# A minibinder for an Mth938-like protein

The starting design is an 84-residue helical minibinder that lays its first two helices, and the loop between them, against an Mth938-like domain-containing protein from a Gammaproteobacteria bacterium.

Target sequence: MDITQEFGPGNYRIRAYEAGRVVINERAFTDSLIVTPDRLEPHWPPRTLAALEPTNLELIMALQPEVVLLGTGPRLRFPAPEVMDFFRRKRIGFETMDTAAACRTFNVLMAEGRAVAAALLMA

Starting binder sequence: DVREYLRLELSRADDYERNPGYPSDGRLQDLVFANIVIDLAPHIARNPEGRKYAEKVVEALRRGAPKSIIIRNAKRLLRAIAAQ

Modelled complex:
């Protein structure tokens, strides 16, 4: 049963994930995206971890998160130190994980009422 | 590389302990350690010492043990997988 309670503490729930594809509520996405409980940015420009630039990180910050999860795609990869430093300087909790783990962690933190942003790379 | 992931997370945990104002999130750290143990399971299937300390990490997480206990067992886990 689909229930409107999926919009309870937040409007967006990650319903399914497989390599290259995430389902948020009723829609499937194959591009990199940023999701918070209240907002969805379905066109996050970087396609890969190597393409991350400060402007891409500022797009995450525009959503005003207290915690940021970077989903690095089907495998765990580590961003450049500059990415870690970016969030450190802004005093934001930040962790990297593969995208499957990021989806699971996002849903947990969202259910706990946290201002979490998941920035998900698909490749 | 799950081993490097564990090493990096332990380094961040040490930073959080030394710097109370550091922008860390204890619940997020717990979830990351849980994810690491999930990912390690196939890599330590034939490593009894590794399995021992993975189990101790899981138990500590389950019972809400102090972070120091989780970190201690995670460090022992790292040493066990480095030895295999």
């Amino acid at each position: 049963m689909d229930i409107t309670q999926e919009f309870g503490p937040g409007n967006y729930r990650i319903r399914a994930y497989e390599a290259g594809r995430v389902v948020i509520n009723e829609r499937a996405f194959t591009d990199s995206l940023i999701v918070t409980p209240d907002r969805l940015e379905p066109h996050w420009p970087p396609r890969t971890l190597a393409a991350l630039e400060p402007t891409n990180l500022e797009l995450i910050m525009a959503l005003q998160p207290e915690v940021v999860l970077l989903g690095t795609g089907p495998r765990l990869r580590f961003p450049a130190p500059e990415v870690m430093d970016f969030f450190r300087r802004k005093r934001i909790g930040f962790e990297t994980m593969d995208t499957a783990a990021a989806c699971r962690t996002f849903n947990v933190l969202m259910a706990e009422g946290r201002a979490v942003a998941a920035a998900l790379l698909m490749a | 590389d799950v081993r490097e992931y564990l090493r990096l997370e332990l380094s961040r945990a040490d930073d959080y302990e030394r710097n109370p104002g550091y922008p860390s999130d204890g619940r997020l750290q717990d979830l990351v350690f849980a994810n690491i143990v999930i990912d390690l399971a196939p890599h330590i299937a034939r490593n009894p010492e590794g399995r021992k300390y993975a189990e101790k990490v899981v138990e500590a997480l389950r019972r809400g043990a102090p972070k120091s206990i989780i970190i201690r067992n995670a460090k022992r886990l790292l040493r066990a997988i480095a030895a295999q």

On binder helix 1, Tyr5 and Leu8 rest against the target loop carrying Phe78, and Arg12 forms a salt bridge with Glu95 on a target strand. Asp25, in the binder's loop, pairs with target Arg114. From helix 2, Leu28 and Val32 meet the target's strands, while Leu31 and Asn35 meet its helix around Thr105.

All structures and binding effects described here are computed predictions, not measurements. Each mutant is compared with its parent, the best design up to that point.

## Helix 1 and the target's strand

Q: What does Tyr16Asn do in helix 1?

A: The mutant ranks about level with the parent, which is kept. Tyr16 only grazes target Glu95, and asparagine finds no steady partner, so there seems little to lose here at this stage. Binder Pro23 also leaves target Arg91, at no evident cost.

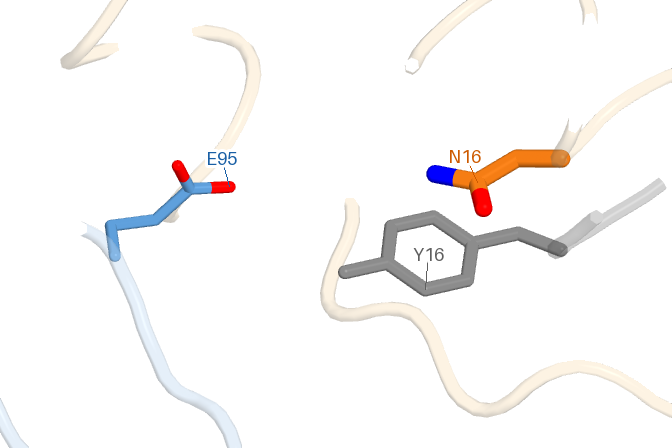
Tyr16Asn beside target Glu95, with the old side chain gray, the new one orange and target residues blue. Here and below, any dashes link polar atoms that lie close in one sampled model; the text follows the consensus of the predictions, so the two can differ.

Q: How does Glu9Tyr + His43Tyr, in helices 1 and 2, compare?

A: Predicted affinity increases, and this mutant becomes the parent. Glu9 holds a negative charge near target Glu95, whereas Tyr9 lies against that glutamate and hydrogen-bonds to it. Position 43 has no lasting target contact in either form. Relief of charge repulsion is a plausible cause, though neither edit is tested alone.

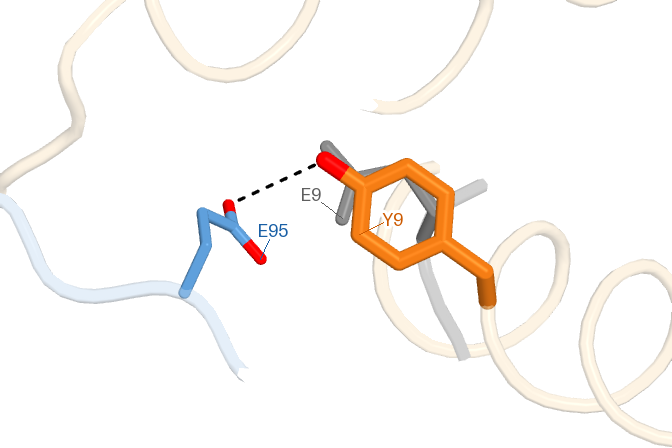
Glu9Tyr next to target Glu95.

## Helix 2 and the loop before it

Q: What happens with Asn35Gln in helix 2?

A: It ranks lower and is dropped. Asn35 sits against target Ala101 and hydrogen-bonds to Arg104 and Thr105. Glutamine keeps the Ala101 and Arg104 contacts but loses the bond to Thr105, suggesting that its extra methylene carries the amide out of position.

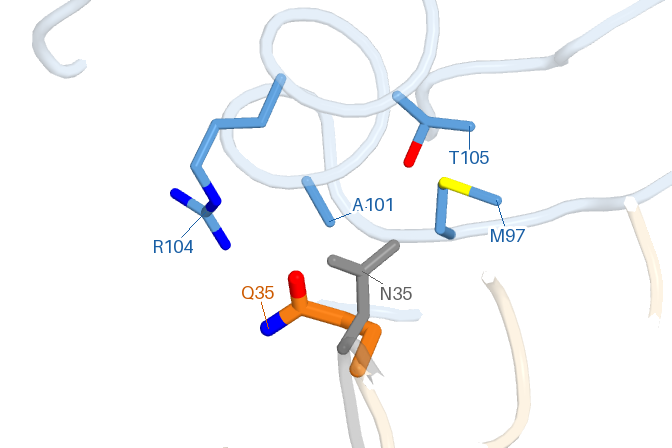
Asn35Gln among target Met97, Ala101, Arg104 and Thr105.

Q: And Val32Arg, one turn earlier?

A: This mutant is far inferior by the score, so valine stays. Val32 rests against target Glu95, but with arginine the binder cannot be placed with confidence. Although a positive charge might seem to suit the glutamate, the site probably lacks room for so long a side chain.

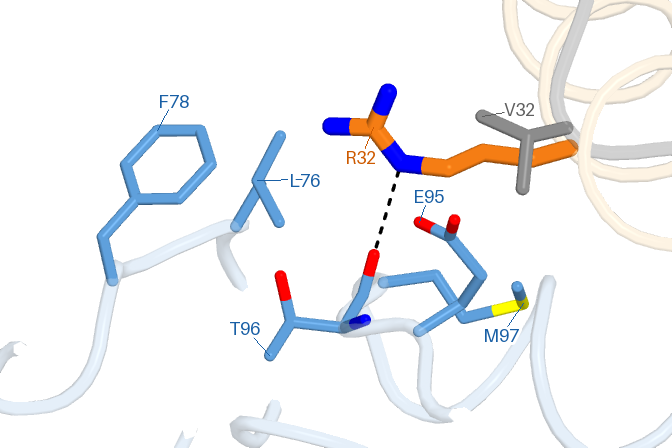
Val32Arg with target Leu76, Phe78, Glu95, Thr96 and Met97.

Q: What follows from Ser24Ile in the binder's loop?

A: The mutant ranks higher, and Ile24 is carried forward. Neither serine nor isoleucine touches the target steadily in this comparison, so the contacts do not explain the gain.

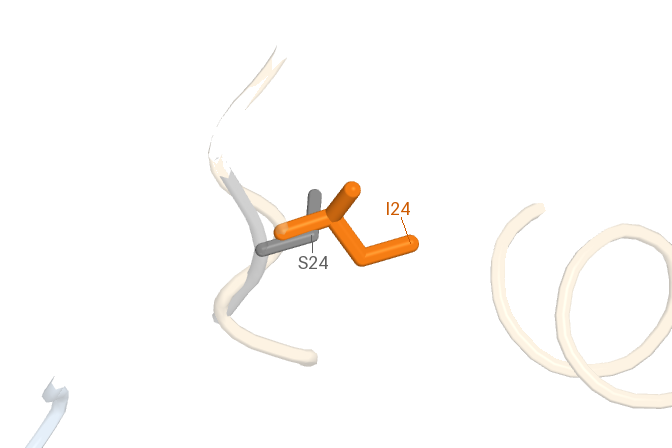
Ser24Ile, with no target residue near enough to draw.

Q: How does the neighboring edit, Asp25Tyr, fare?

A: Predicted affinity decreases, and the parent stands. The salt bridge to target Arg114 disappears, and tyrosine merely brushes target Phe94 and Glu95. Binder Tyr9 also loses its hold on Glu95. New packing, of binder Tyr22 against target Arg91 and binder Ile24 against target Val67 and Arg114, apparently fails to compensate.

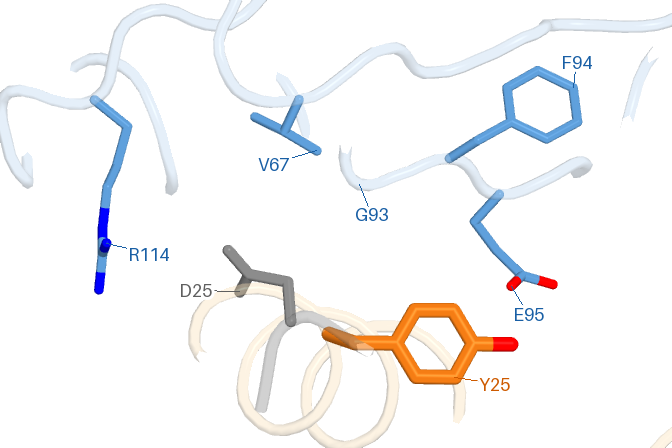
Asp25Tyr near target Val67, Gly93, Phe94, Glu95 and Arg114.

## The binder's N-terminus and helical faces

Q: What does Val2Leu do at the start of helix 1?

A: It is superior by the score and joins the parent. Neither side chain has a steady target contact, but others along the helix change partners. Binder Leu8 and Tyr9 now reach target Leu76, and Tyr16 takes over from Tyr9 in hydrogen-bonding to target Glu95. Binder Tyr5 lets go of target Phe78 and the Thr96 backbone. The benefit may come indirectly, from how the helix is seated.

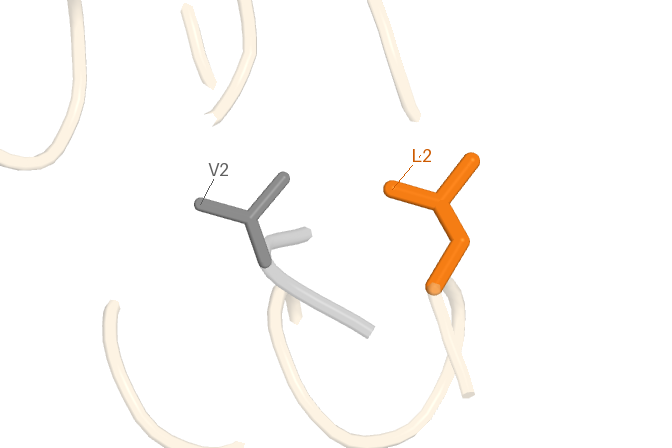
Val2Leu, with the old binder laid onto the new pose and no target residue close enough to draw.

Q: What is the effect of Leu28Phe in helix 2?

A: The mutant ranks far lower and is set aside. Leu28 nestles among Val67, Leu69, Phe94 and Glu95 on the target's strands, while phenylalanine yields no reliable bound arrangement. Both are hydrophobic, so the likely difficulty is fitting a larger, rigid ring into that space.

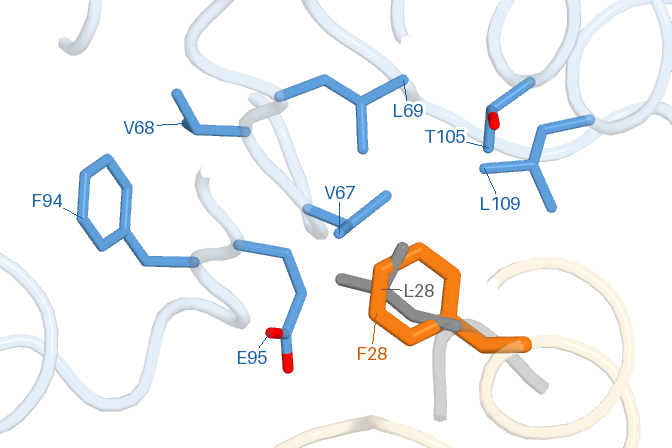
Leu28Phe amid target residues including Val67, Leu69, Phe94 and Glu95.

Q: How does Tyr16Asn + Leu31Val, in helices 1 and 2, turn out?

A: Predicted affinity decreases sharply, and neither edit is kept. Leu31 spans Thr105, Val108 and Leu109 on the target helix, but the shorter valine reaches only Thr105. Helix 1 contacts also rearrange, with binder Leu8 leaving target Leu76 and Phe78. Tyr16Asn is neutral in the starting design, yet here it removes a hydrogen bond to target Glu95, so the drop cannot be assigned to Leu31Val alone.

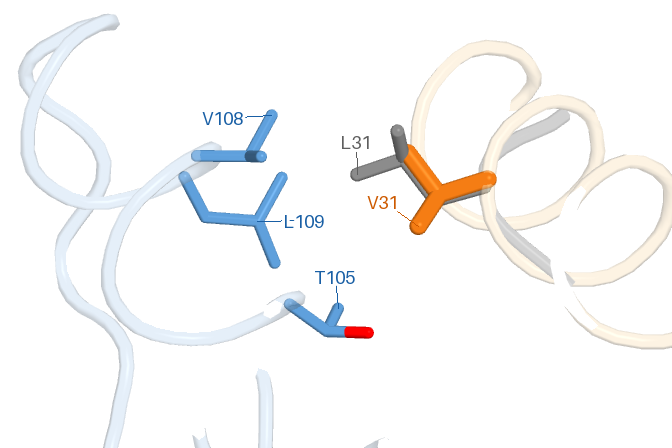
Leu31Val facing target Thr105, Val108 and Leu109.

## The binder's loop and its flanking helices

Q: What comes of Tyr22Phe + Ala82Leu, in the loop and helix 4?

A: The pair ranks higher, giving a new parent. Without the hydroxyl, residue 22 stays against target Met84 but gives up its packing and hydrogen bond with target Arg88. Position 82 makes no stable target contact before or after. Elsewhere, binder Tyr9 gains packing with target Phe78, as does binder Arg12 with target Glu95. A closer fit of helix 1 may account for the gain, but which edit brings it about is unresolved.

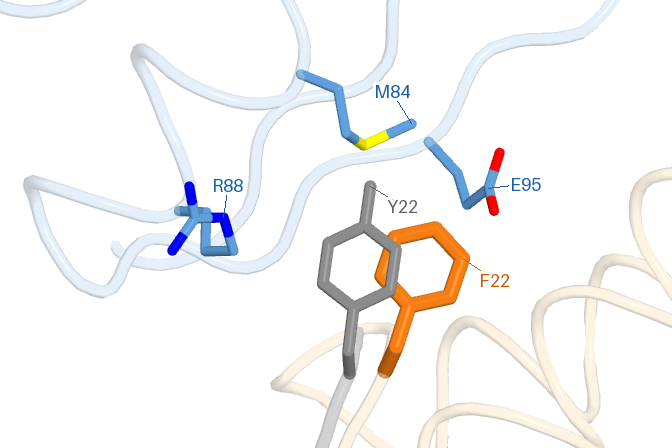
Tyr22Phe with target Met84, Arg88 and Glu95.

Q: Where does Tyr16Gln + Ile24Leu, in helix 1 and the loop, rank?

A: It ranks far lower, leaving the parent unchanged. Glutamine reproduces neither the hydrogen bond nor the packing of Tyr16 with target Glu95. Ile24, which by now leans on target Arg91, becomes a leucine that only skims target Ile92. Binder Leu8 and Arg12 lose some packing too. Keeping a residue polar or hydrophobic may not suffice when its shape changes, though either edit could be responsible.

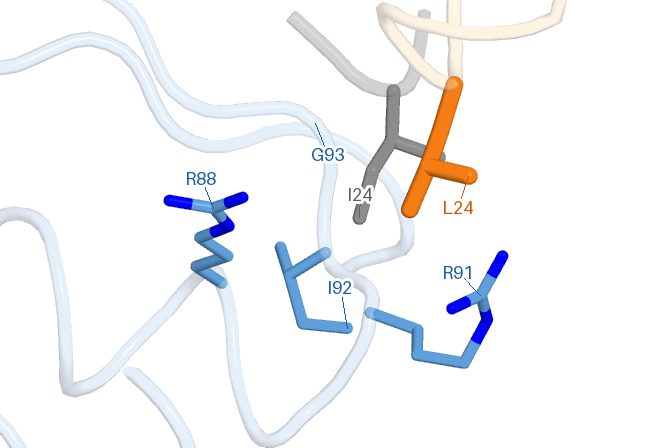
Ile24Leu near target Arg88, Arg91, Ile92 and Gly93.

Q: What about Tyr9Ile + Ile24Tyr, in the same two segments?

A: By the score it is far inferior, and both edits are discarded. Tyr9 covers target Leu76 and Phe78, whereas isoleucine retains only Leu76. Tyr24 trades packing against target Arg91 for glancing contact with Met84, Arg88, Phe94 and Glu95, and binder Phe22 comes off target Met84. The lost ring at 9 and the added bulk at 24 could each contribute.

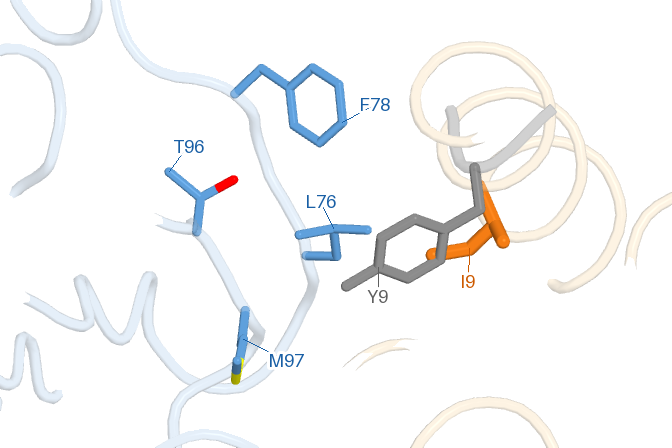
Tyr9Ile with target Leu76, Phe78, Thr96 and Met97.

Q: What does Val32Thr + Asp39Asn do in helix 2?

A: There is a large decrease in predicted affinity, so the parent remains. Threonine resembles valine in size but is more polar, and it scarcely meets target Glu95. Asn39 replaces a like-charge approach to target Asp98 with a hydrogen bond, but forfeits the parent's salt bridge to target Arg104. Binder Tyr9 and Tyr16 also lose packing. Together, these losses seem to outweigh any relief of repulsion.

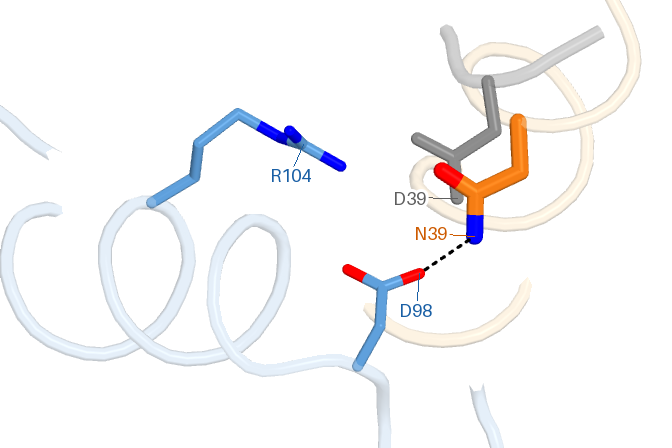
Asp39Asn beside target Asp98 and Arg104.

Q: How does Tyr5His + Phe22Val, in helix 1 and the loop, compare?

A: The mutant is far inferior by the score and goes no further. Tyr5 lies against target Leu76, while histidine makes only faint contact with that loop. Valine cannot maintain the contact of Phe22 with target Met84, and binder Arg12 loses packing with target Phe78 and Glu95. Both edits shrink side chains that cover nonpolar surface, which probably matters, although their shares are unknown.

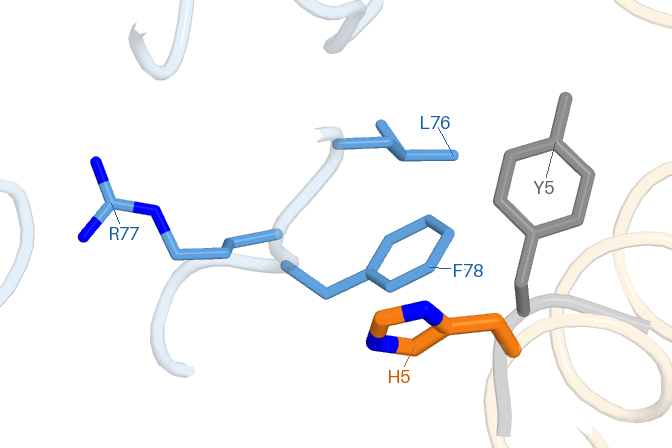
Tyr5His near target Leu76, Arg77 and Phe78, with the old binder laid onto the new pose.

Q: What happens with Leu8Ala + Asp25Lys, again in helix 1 and the loop?

A: It ranks lower and is not retained. Alanine still touches target Phe78 but, unlike leucine, falls short of Leu76. Lysine breaks the salt bridge to target Arg114 and just brushes Gly93. Binder Arg12 exchanges packing for hydrogen bonding to target Thr96. Reduced hydrophobic contact, the charge reversal or both may explain the decline.

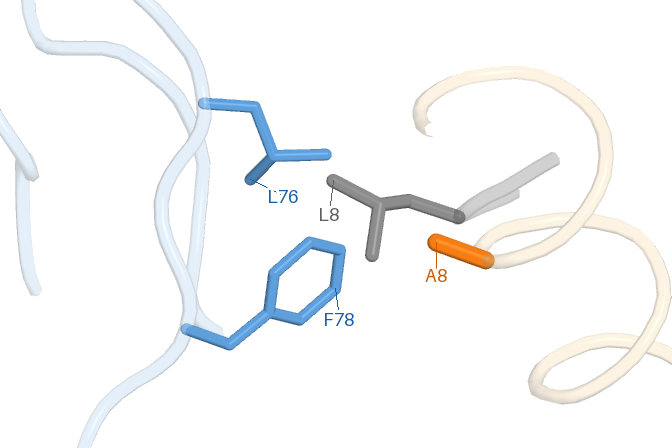
Leu8Ala facing target Leu76 and Phe78.

Q: What is the effect of Arg12Glu in helix 1?

A: Predicted affinity decreases steeply, and arginine stays. Arg12 lies along target Phe78 and Glu95 and forms a salt bridge with the latter. With glutamate, no trustworthy model of the complex emerges, plausibly because attraction to Glu95 turns into repulsion.

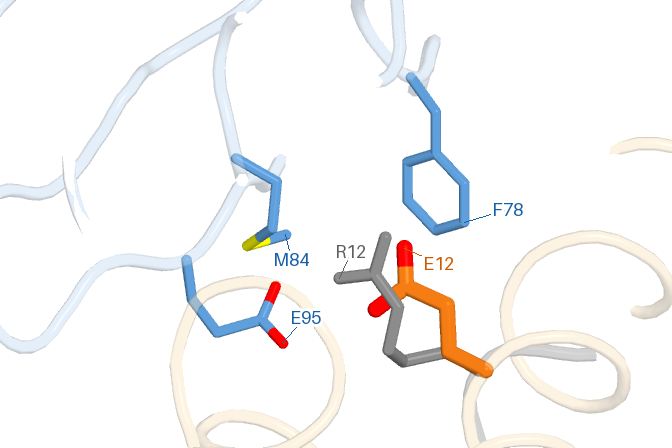
Arg12Glu with target Phe78, Met84 and Glu95, the mutant laid onto the earlier design's pose.

## The whole interface

The best design overall carries Val2Leu + Glu9Tyr + Tyr22Phe + Ser24Ile + His43Tyr + Ala82Leu. It ranks far higher than the start, and its interface is predicted with confidence.

Final binder sequence: DLREYLRLYLSRADDYERNPGFPIDGRLQDLVFANIVIDLAPYIARNPEGRKYAEKVVEALRRGAPKSIIIRNAKRLLRAILAQ

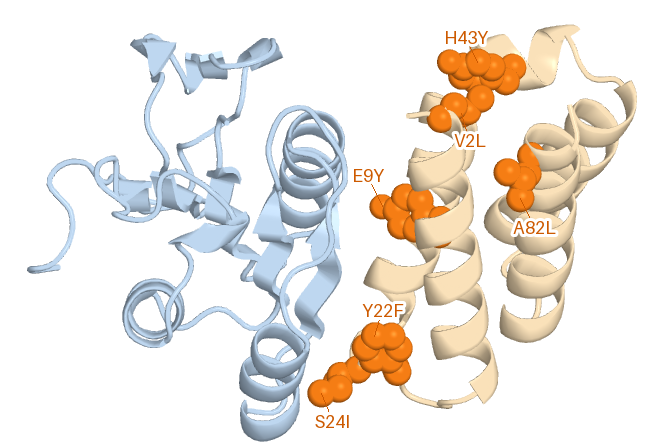
The final complex, with the target pale blue, the binder pale orange and side chains that differ from the start as orange spheres.

Around target Glu95, the predictions favor a positive Arg12, tyrosine at binder position 16 and a compact, nonpolar Val32. They favor Leu28 against the target's strands and Leu31 against its helix, with the short amide of Asn35 bonding to target Arg104 and Thr105. Large side chains at binder positions 5, 8 and 9 cover the target's Leu76 and Phe78 patch, while Phe22 and Ile24 meet target Met84 and Arg91. Aspartates at binder positions 25 and 39 pair with target Arg114 and Arg104. Among these preferences, single edits support Arg12, Ile24, Asp25, Leu28, Val32 and Asn35, and the rest are inferred from paired edits.

The predictions disfavor acidic residues near target Glu95, larger side chains at binder positions 28, 32 and 35, and mutants that trim hydrophobic contacts or sacrifice the aspartates' salt bridges.